# Replacements in a minibinder against a uracil-DNA glycosylase family protein from Eubacteriales

Target sequence: MKLHFFLPYLMDEIQLIAPKMIVTLGNVPLKAVSGDNSMNIGDVHGKPYTLTDGRILFPLYHPAAIIYNRALTQVYQEDLVTLKDFFGTL

Starting binder, the initial parent: QNLLRIYITKDHNVNIPPEIEEGEEEGQIVILIDEVTEESIRAAVKVMAKHVLKEVQEESGDISEEEEEENEKMISKLLNELLSVFKDVQ

Structure prediction before any mutation:
Amino acid sequence: MKLHFFLPYLMDEIQLIAPKMIVTLGNVPLKAVSGDNSMNIGDVHGKPYTLTDGRILFPLYHPAAIIYNRALTQVYQEDLVTLKDFFGTL
Amino acid sequence: QNLLRIYITKDHNVNIPPEIEEGEEEGQIVILIDEVTEESIRAAVKVMAKHVLKEVQEESGDISEEEEEENEKMISKLLNELLSVFKDVQ
């Protein structure tokens, strides 16, 4: 129930602010921003996605996940390289 | 679900909308990127690291002050690396 309440508010904020990019950390905000509950951070991290309204979403692992699994440190750092290269093309 | 939303705008302000406070989802972060500065990066990292650290502590149970300090340093480093991606790309 709380998720449905916040989704309209979040989407209105995104439209008003018109950010160049939206970065989500972890699964919950990934699903909220994309509107696609089939997306999982393990499958989509480190890749840009164009949302239906044209906004760019770039999902990353949550830093807490890295604390719990330090092997993800290198993954996160490689994703940041990808993010930097992609953001430079915008 | 309570998402922490961080707006980083051309005015070099870090705006945090009025939050629905307290809750298990305090560490769930969405970042709306426009332009960054050294000042806005430092301010955003401070706010985000606090929220991520709370989540880690709640999930891990009791941890020592030394472990908490180490986690805070790692979290701050990861977040600073992320936001620094957007510096000097304009």
């Amino acid at each position: 129930m709380k998720l449905h309440f916040f989704l309209p508010y979040l989407m209105d904020e995104i439209q008003l602010i018109a950010p160049k990019m939206i970065v989500t950390l972890g699964n919950v905000p990934l699903k909220a921003v994309s509107g696609d509950n089939s997306m999982n951070i393990g499958d989509v991290h480190g890749k840009p996605y164009t949302l239906t309204d044209g906004r760019i979403l770039f999902p990353l692992y949550h830093p807490a996940a890295i604390i719990y699994n330090r092997a993800l440190t290198q993954v996160y750092q490689e994703d940041l390289v990808t993010l930097k290269d992609f953001f430079g093309t915008l | 679900q309570n998402l922490l939303r961080i707006y980083i705008t051309k005015d070099h302000n870090v705006n945090i909308p009025p939050e629905i406070e307290e809750g298990e989802e305090e560490g769930q972060i969405v970042i709306l990127i426009d332009e960054v500065t050294e000042e806005s990066i430092r301010a955003a990292v401070k706010v985000m690291a606090k929220h991520v650290l709370k989540e880690v502590q709640e999930e891990s149970g009791d941890i020592s002050e030394e472990e908490e300090e180490e986690n805070e340093k790692m979290i701050s480093k990861l977040l600073n690396e992320l936001l620094s991606v957007f510096k000097d790309v304009q």

None of these binders was made or assayed; all structures and binding effects are computed predictions.

## 1. E59→Y + L78→F

The predicted verdict on E59→Y + L78→F was impaired binding, and the parent was kept. In binder helix 1, E59 had rested against target Y68, which tyrosine only grazed. In helix 2, F78 retained target I66 and Y76 and reached T73, but lost P63 and the backbone hydrogen bond to Y76. The binder also moved on the target.

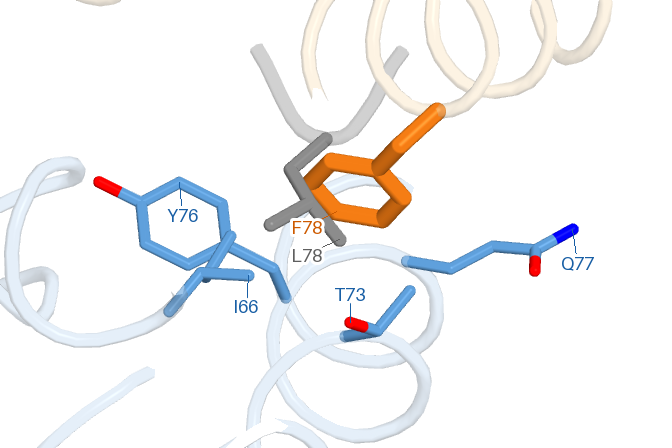
L78→F (old side chain gray, new orange) beside target I66, T73, Y76 and Q77 (blue), with the parent superimposed on the new pose. These views use one predicted model apiece and draw its polar contacts as dashes; a bond that most other predictions lack is treated as absent in the text.

## 2. Y7→F + L82→Y

When Y7→F + L82→Y was assessed, the mutant was predicted to underperform the parent by a wide margin. Removing the hydroxyl at binder position 7, in strand 1, eliminated a hydrogen bond to target E13. In helix 2, L82 had sat among target V23, L60 and L80. Tyrosine left V23 and hydrogen-bonded to the target's Y61 backbone, but may have been too long and polar for this hydrophobic site.

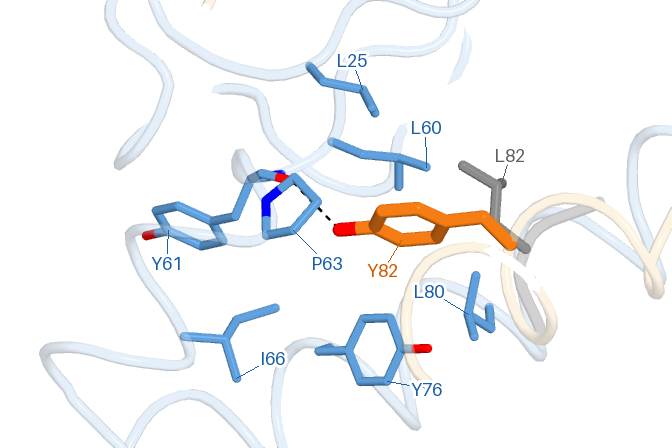
L82→Y among target L25, L60, Y61, P63, Y76 and L80.

## 3. E55→Y + V56→M

With E55→Y + V56→M, the modelled interaction was severely undermined. These neighbors in binder helix 1 had supplied a hydrogen bond to target H62 (E55) and nonpolar contact with A64, I67 and Y68 (V56). Y55 bonded to Y68 instead and lay against A64 and I67, while M56 retained only I67. The binder shifted, and its V52 lost target H62 and A64, suggesting that the larger residues unseated the helix.

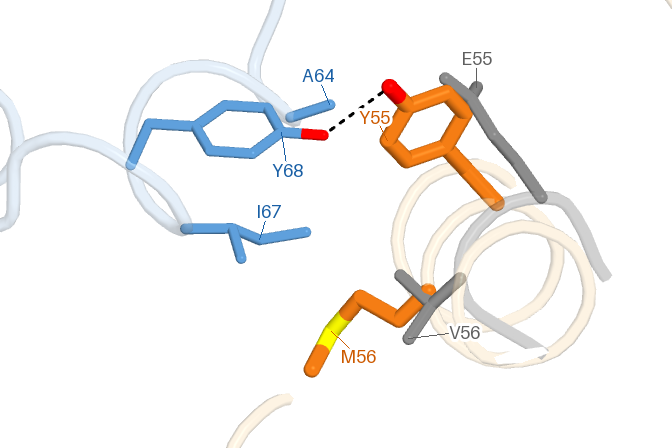
E55→Y + V56→M near target A64, I67 and Y68, with the parent overlaid.

## 4. Q1→A + P17→Y

Q1→A + P17→Y yielded a binder expected to grip the target about as firmly as the parent, which was retained. Alanine at the start of binder strand 1 gave up most of the contact with target V28, while Y17, in a loop, gained a hydrogen bond to target E13. The binder moved, and its I29 lost backbone pairing with target L25. These gains and losses may have offset one another.

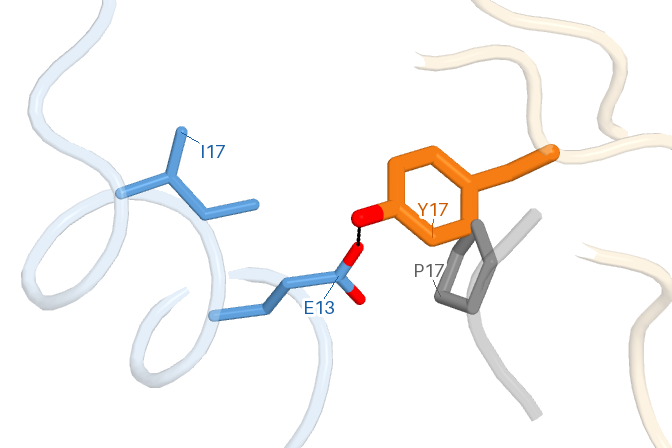
P17→Y near target E13 and I17, with the parent overlaid.

## 5. V52→Y + V56→W

In short, V52→Y + V56→W gave much worse predicted binding. The two valines of binder helix 1 had together covered target H62, P63, A64, I67 and Y68. Y52 kept H62 and P63, and W56 kept I67, but neither touched A64, and binder E59 lost target Y68. Large rings probably could not lie as close to this surface as valines did.

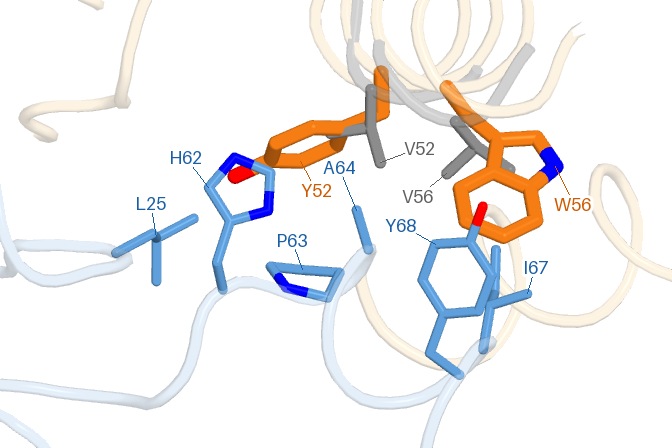
V52→Y + V56→W facing target H62, P63, A64, I67 and Y68.

## 6. Q1→E + I75→L

For Q1→E + I75→L, the computed verdict was an impaired binder. In strand 1, E1 exchanged contact with target V28 for glancing approaches to target K2, L3 and F6. In helix 2, L75 kept target I67 and added P63. Elsewhere, binder V30 lost target P29 and V33, and binder I33 lost M21, so weaker strand packing may have outweighed the added contact.

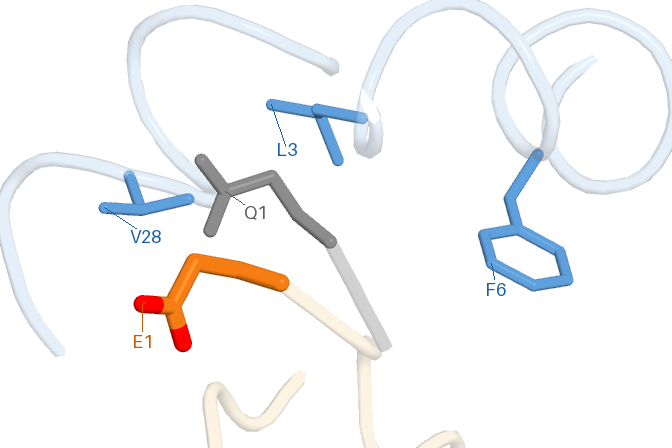
Q1→E near target L3, F6 and V28.

## 7. R5→N + V52→Y

On assessment, R5→N + V52→Y underperformed the parent in predicted binding. In binder strand 1, R5 had formed a salt bridge with target E13; the shorter, neutral asparagine met I17 instead. In helix 1, Y52 contacted target L25 and H62 but gave up P63 and A64 as the binder moved. This echoed mutant 5, although neither mutant isolated the tyrosine.

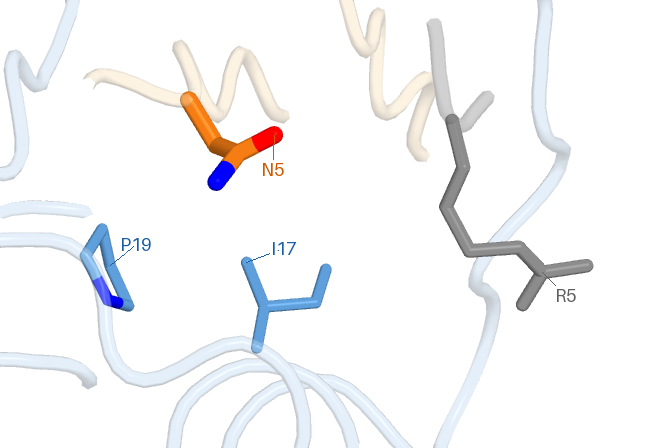
R5→N near target I17 and P19, with the parent overlaid.

## 8. L32→E + D34→T

The predicted interaction was essentially undisturbed by L32→E + D34→T, and the parent stayed. L32, in binder strand 4, had nestled among target I14, P19 and I22, whereas glutamate, poorly suited to that nonpolar patch, merely brushed K2. Loop residue 34 lost its faint contacts with target K20 and F87. The binder settled differently, bringing its I6 onto target L25 and its Y7 onto I22, which may have compensated.

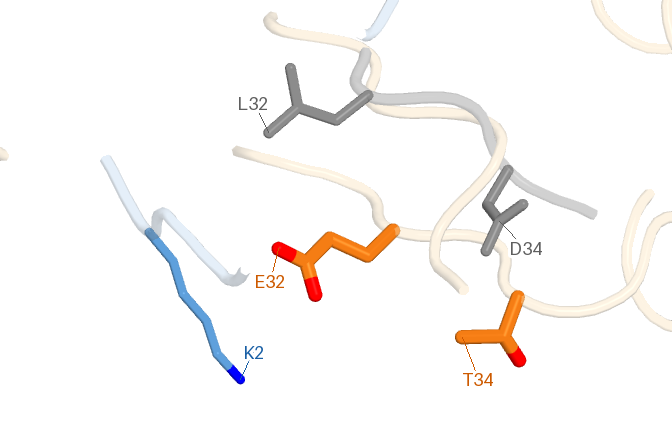
L32→E + D34→T with target K2, and the parent overlaid.

## 9. R5→M + M74→H

R5→M + M74→H produced a modelled grip about as firm as the parent's and was not adopted. Methionine in binder strand 1 lost the salt bridge to target E13 and only skimmed V23 in an altered pose. In helix 2, H74 kept target I67 and T73, added R70 and hydrogen-bonded to T73, plausibly suiting this partly polar edge of the site.

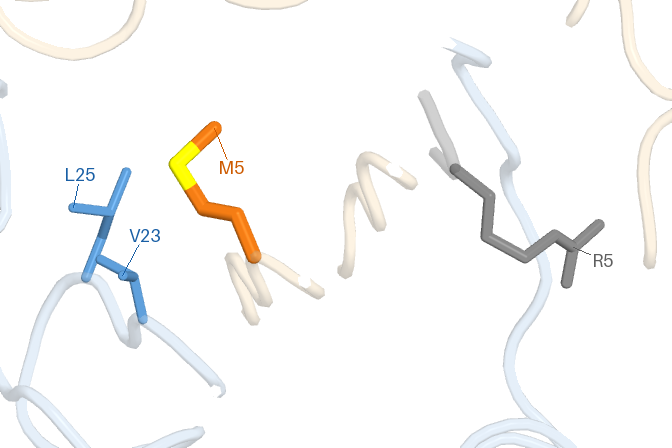
R5→M near target V23 and L25, with the parent overlaid.

## 10. P18→A + L82→Q

The outlook for P18→A + L82→Q was far weaker predicted binding. Binder loop position 18 made no lasting target contact in either form. In helix 2, Q82 kept target L60 and L80 and hydrogen-bonded to Y76, but lost V23, and the binder was displaced. As in mutant 2, a new hydrogen bond apparently failed to make up for leucine's nonpolar fit, though the loop replacement may also have mattered.

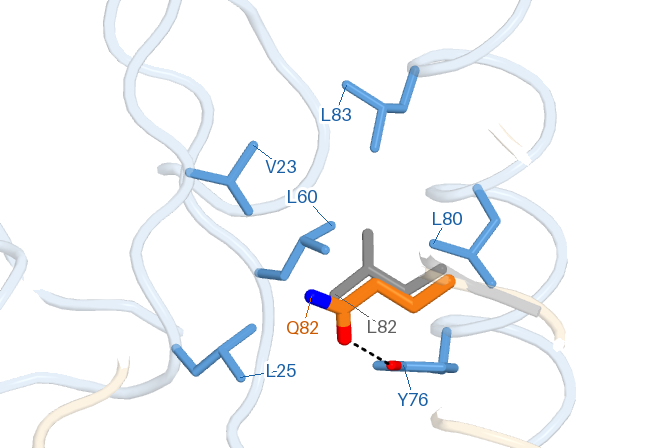
L82→Q among target V23, L25, L60, Y76, L80 and L83.

## 11. L3→I + V30→F

The verdict on L3→I + V30→F was predicted equivalence, leaving the parent in place. In binder strand 1, I3 kept target P29 and added V28. In strand 4, the bulkier F30 left target P29 and V33 for L10. The binder shifted and lost backbone pairing with target L25 and V23; the contacts did not explain why this cost so little.

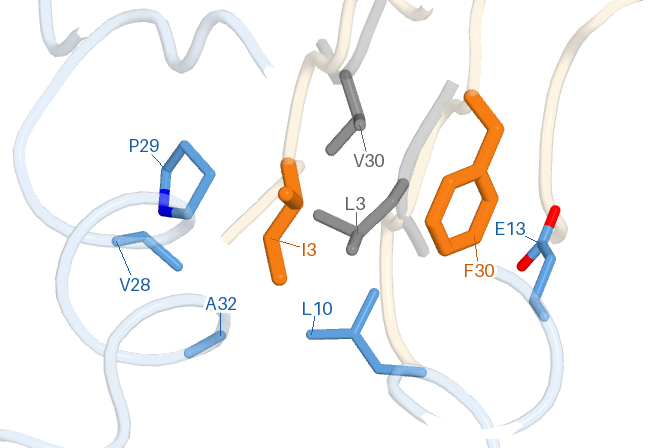
L3→I + V30→F near target L10, E13, V28, P29 and A32, with the parent overlaid.

## 12. S60→W + L78→F

Assessed together, S60→W + L78→F were predicted to perform like the parent and were not carried forward. In binder helix 1, tryptophan turned a marginal contact with target Y68 into full packing. In helix 2, F78 again traded target P63 for T73, but here preserved the backbone hydrogen bond to Y76. Phenylalanine therefore seemed tolerable in this setting, unless W60 masked a cost.

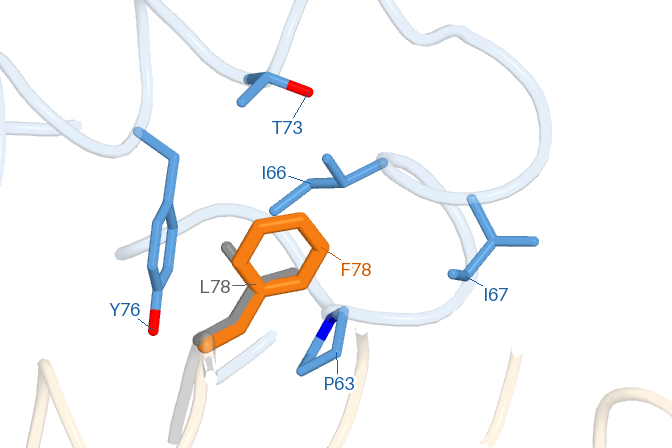
L78→F among target P63, I66, I67, T73 and Y76.

## 13. L3→E + R5→K

L3→E + R5→K left the computed interaction about as strong as before, and the parent was retained. Both residues of binder strand 1 disengaged: position 3 from target P29, and position 5 from L10 and E13. Lysine kept the positive charge but not the salt bridge. The binder moved, and with mutant 9 this suggested that the bridge was dispensable in other poses.

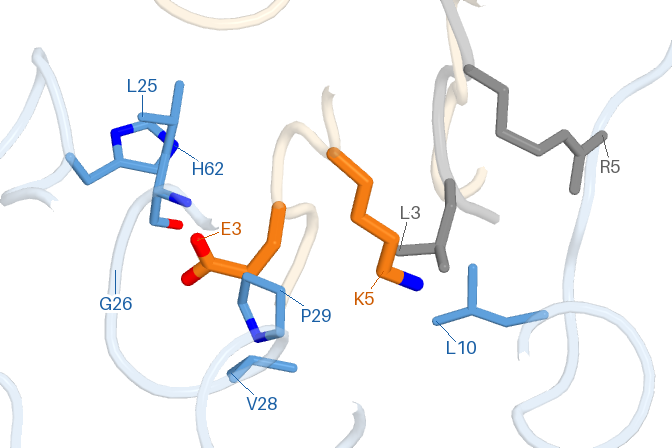
L3→E + R5→K near target L10, L25, V28, P29 and H62, with the parent overlaid.

## 14. I29→D + Q90→F

I29→D + Q90→F gave a binder expected to hold the target about as firmly as the parent, which it did not replace. In binder strand 4, I29 had engaged target L25 through both backbone and side chain; aspartate, a poor strand former, did neither. C-terminal position 90 remained free of the target. The binder repositioned and its E81 reached target Q77, but the contacts offered no clear reason for the tolerance.

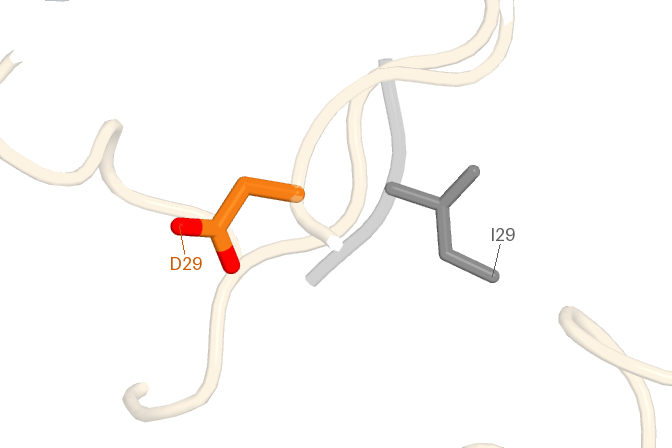
I29→D with the parent overlaid and no target residue close enough to draw.

## 15. Q28→G + I33→V

In brief, Q28→G + I33→V gave better predicted binding, and this mutant became the parent. Both replacements trimmed binder strand 4. Q28 had leaned on target V28 and P29, whereas glycine only grazed L25, P29 and H62. V33 kept the backbone hydrogen bonds to target K20 and M21 but lost packing against M21. Binder F86 gained target V23, so reduced bulk may have allowed closer seating.

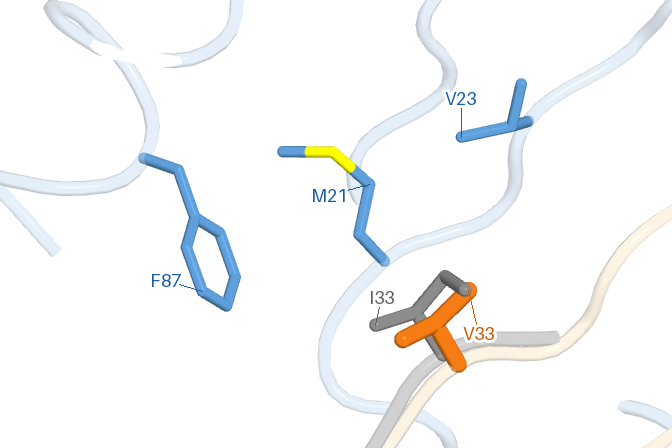
I33→V beside target M21, V23 and F87.

## 16. Y7→H + V56→I

The predicted verdict on Y7→H + V56→I was an improved binder, which became the parent. In strand 1, H7 preserved the hydrogen bond to target E13 and contact with E13 and I17. In helix 1, V56 had touched target A64 and Y68, and isoleucine touched A64 and I67. Unlike methionine or tryptophan, it added bulk while keeping valine's β-branched shape, which may explain why A64 was retained.

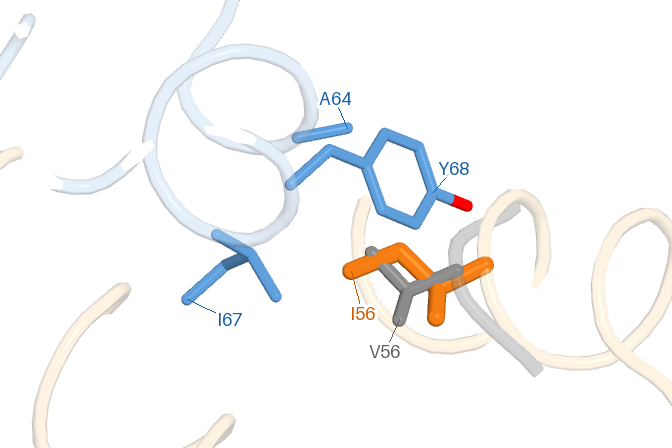
V56→I facing target A64, I67 and Y68.

## 17. L78→M + V89→A

When assessed, L78→M + V89→A was predicted to outperform the parent and took its place. Both positions, in binder helix 2, kept their partners: target P63, I66 and Y76 for M78, including the backbone hydrogen bond, and F87 for A89. Elsewhere, binder I20 and E22 in strand 3 reached target L3 and V28, respectively, while binder V52 lost A64. Flexible methionine and smaller alanine may have eased the fit, but their contributions were not separated.

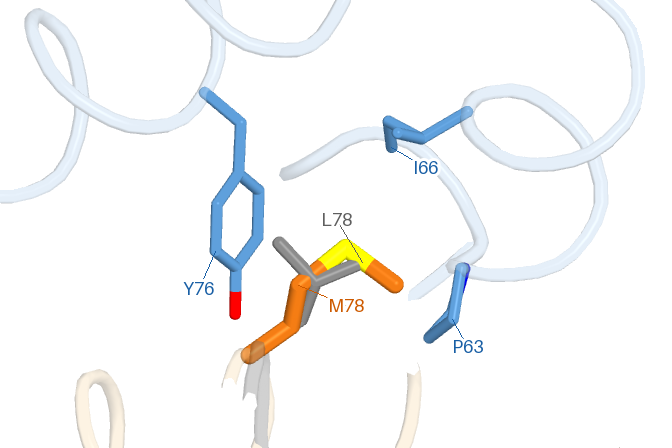
L78→M among target P63, I66 and Y76.

## 18. I56→Y + E81→S

The modelled interaction was undermined by I56→Y + E81→S, so the parent stood. In binder helix 1, Y56 kept target I67 and reached Y68 but lost A64, as methionine and tryptophan had. Position 81, in helix 2, stayed at the fringe of target L80. Binder R5 and I20 also lost target F6 and L3, respectively.

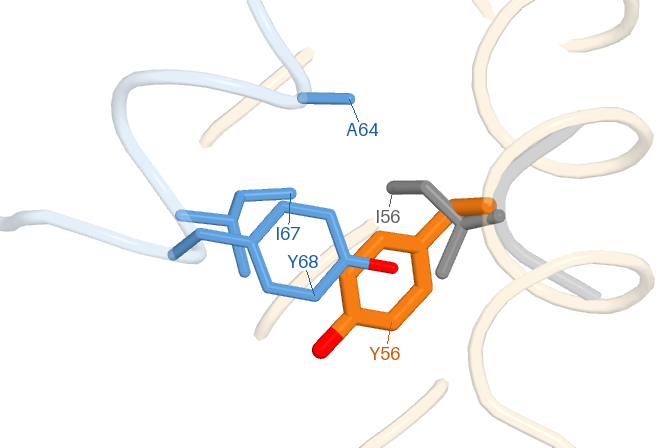
I56→Y facing target A64, I67 and Y68.

## 19. E26→I + E81→S

E26→I + E81→S yielded a binder predicted to grip less firmly than the parent, which was kept. Loop position 26 and helix 2 position 81 only skimmed target V28 and L80, respectively, before and after. Binder R5 lost target F6, and binder I20 and E22 lost target L3. Because mutant 18 shared E81→S and similar losses, that replacement was suspect, perhaps because serine supports a helix poorly, but it was never tried alone.

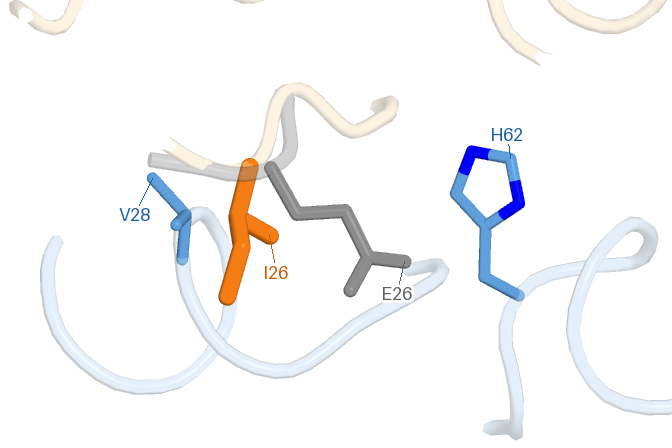
E26→I near target V28 and H62.

## Final design and target preferences

The best design was mutant 17, carrying Y7→H + Q28→G + I33→V + V56→I + L78→M + V89→A. Its predicted binding was far better than that of the starting binder, and its interface was modelled with confidence.

Final sequence: QNLLRIHITKDHNVNIPPEIEEGEEEGGIVILVDEVTEESIRAAVKVMAKHVLKEIQEESGDISEEEEEENEKMISKMLNELLSVFKDAQ

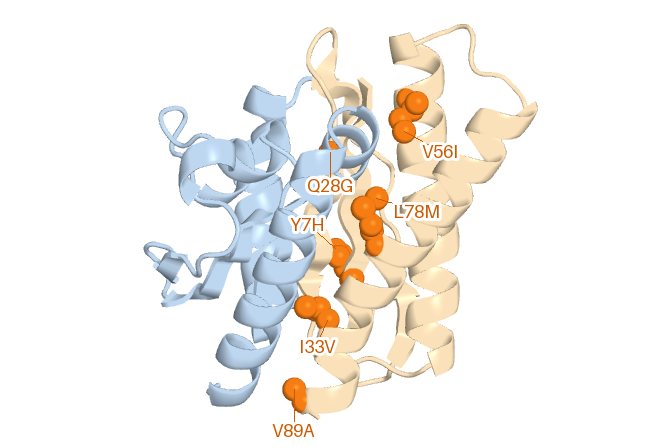
The final complex, with the target pale blue, the binder pale orange and side chains that differ from the start as orange spheres.

The predictions favored a binder that paired one strand with the target's backbone and covered the adjoining nonpolar surface with two helices. Binder I29, I31 and V33 hydrogen-bonded along target K20, M21, V23 and L25, with hydrophobic V30 and L32 packing alongside. Some shifted mutants lost part of this arrangement without predicted penalty, but none gained an advantage.

Helix 1 appeared to need compact aliphatic residues: valine at 52 against target H62 and P63, and isoleucine or valine at 56 against A64 and I67, with E55 hydrogen-bonding to H62. In helix 2, the favored residues were methionine or leucine at 78 against target P63, I66 and Y76, leucine at 82 against V23, L25, L60 and L80, and phenylalanine at 86 against M21, V23, L83 and F87. At the edges, a hydrogen-bonding ring at binder position 7 suited target E13, and small residues at 28, 33 and 89 accompanied gains.

The predictions disfavored aromatic residues at binder positions 52, 55 and 56, methionine at 56, tyrosine or glutamine at 82, and serine at 81. Because every replacement was made in a pair, these preferences remained inferences. Overall, they favored modest adjustments that preserved the binder's seating over large side chains or new hydrogen bonds gained at the expense of nonpolar fit.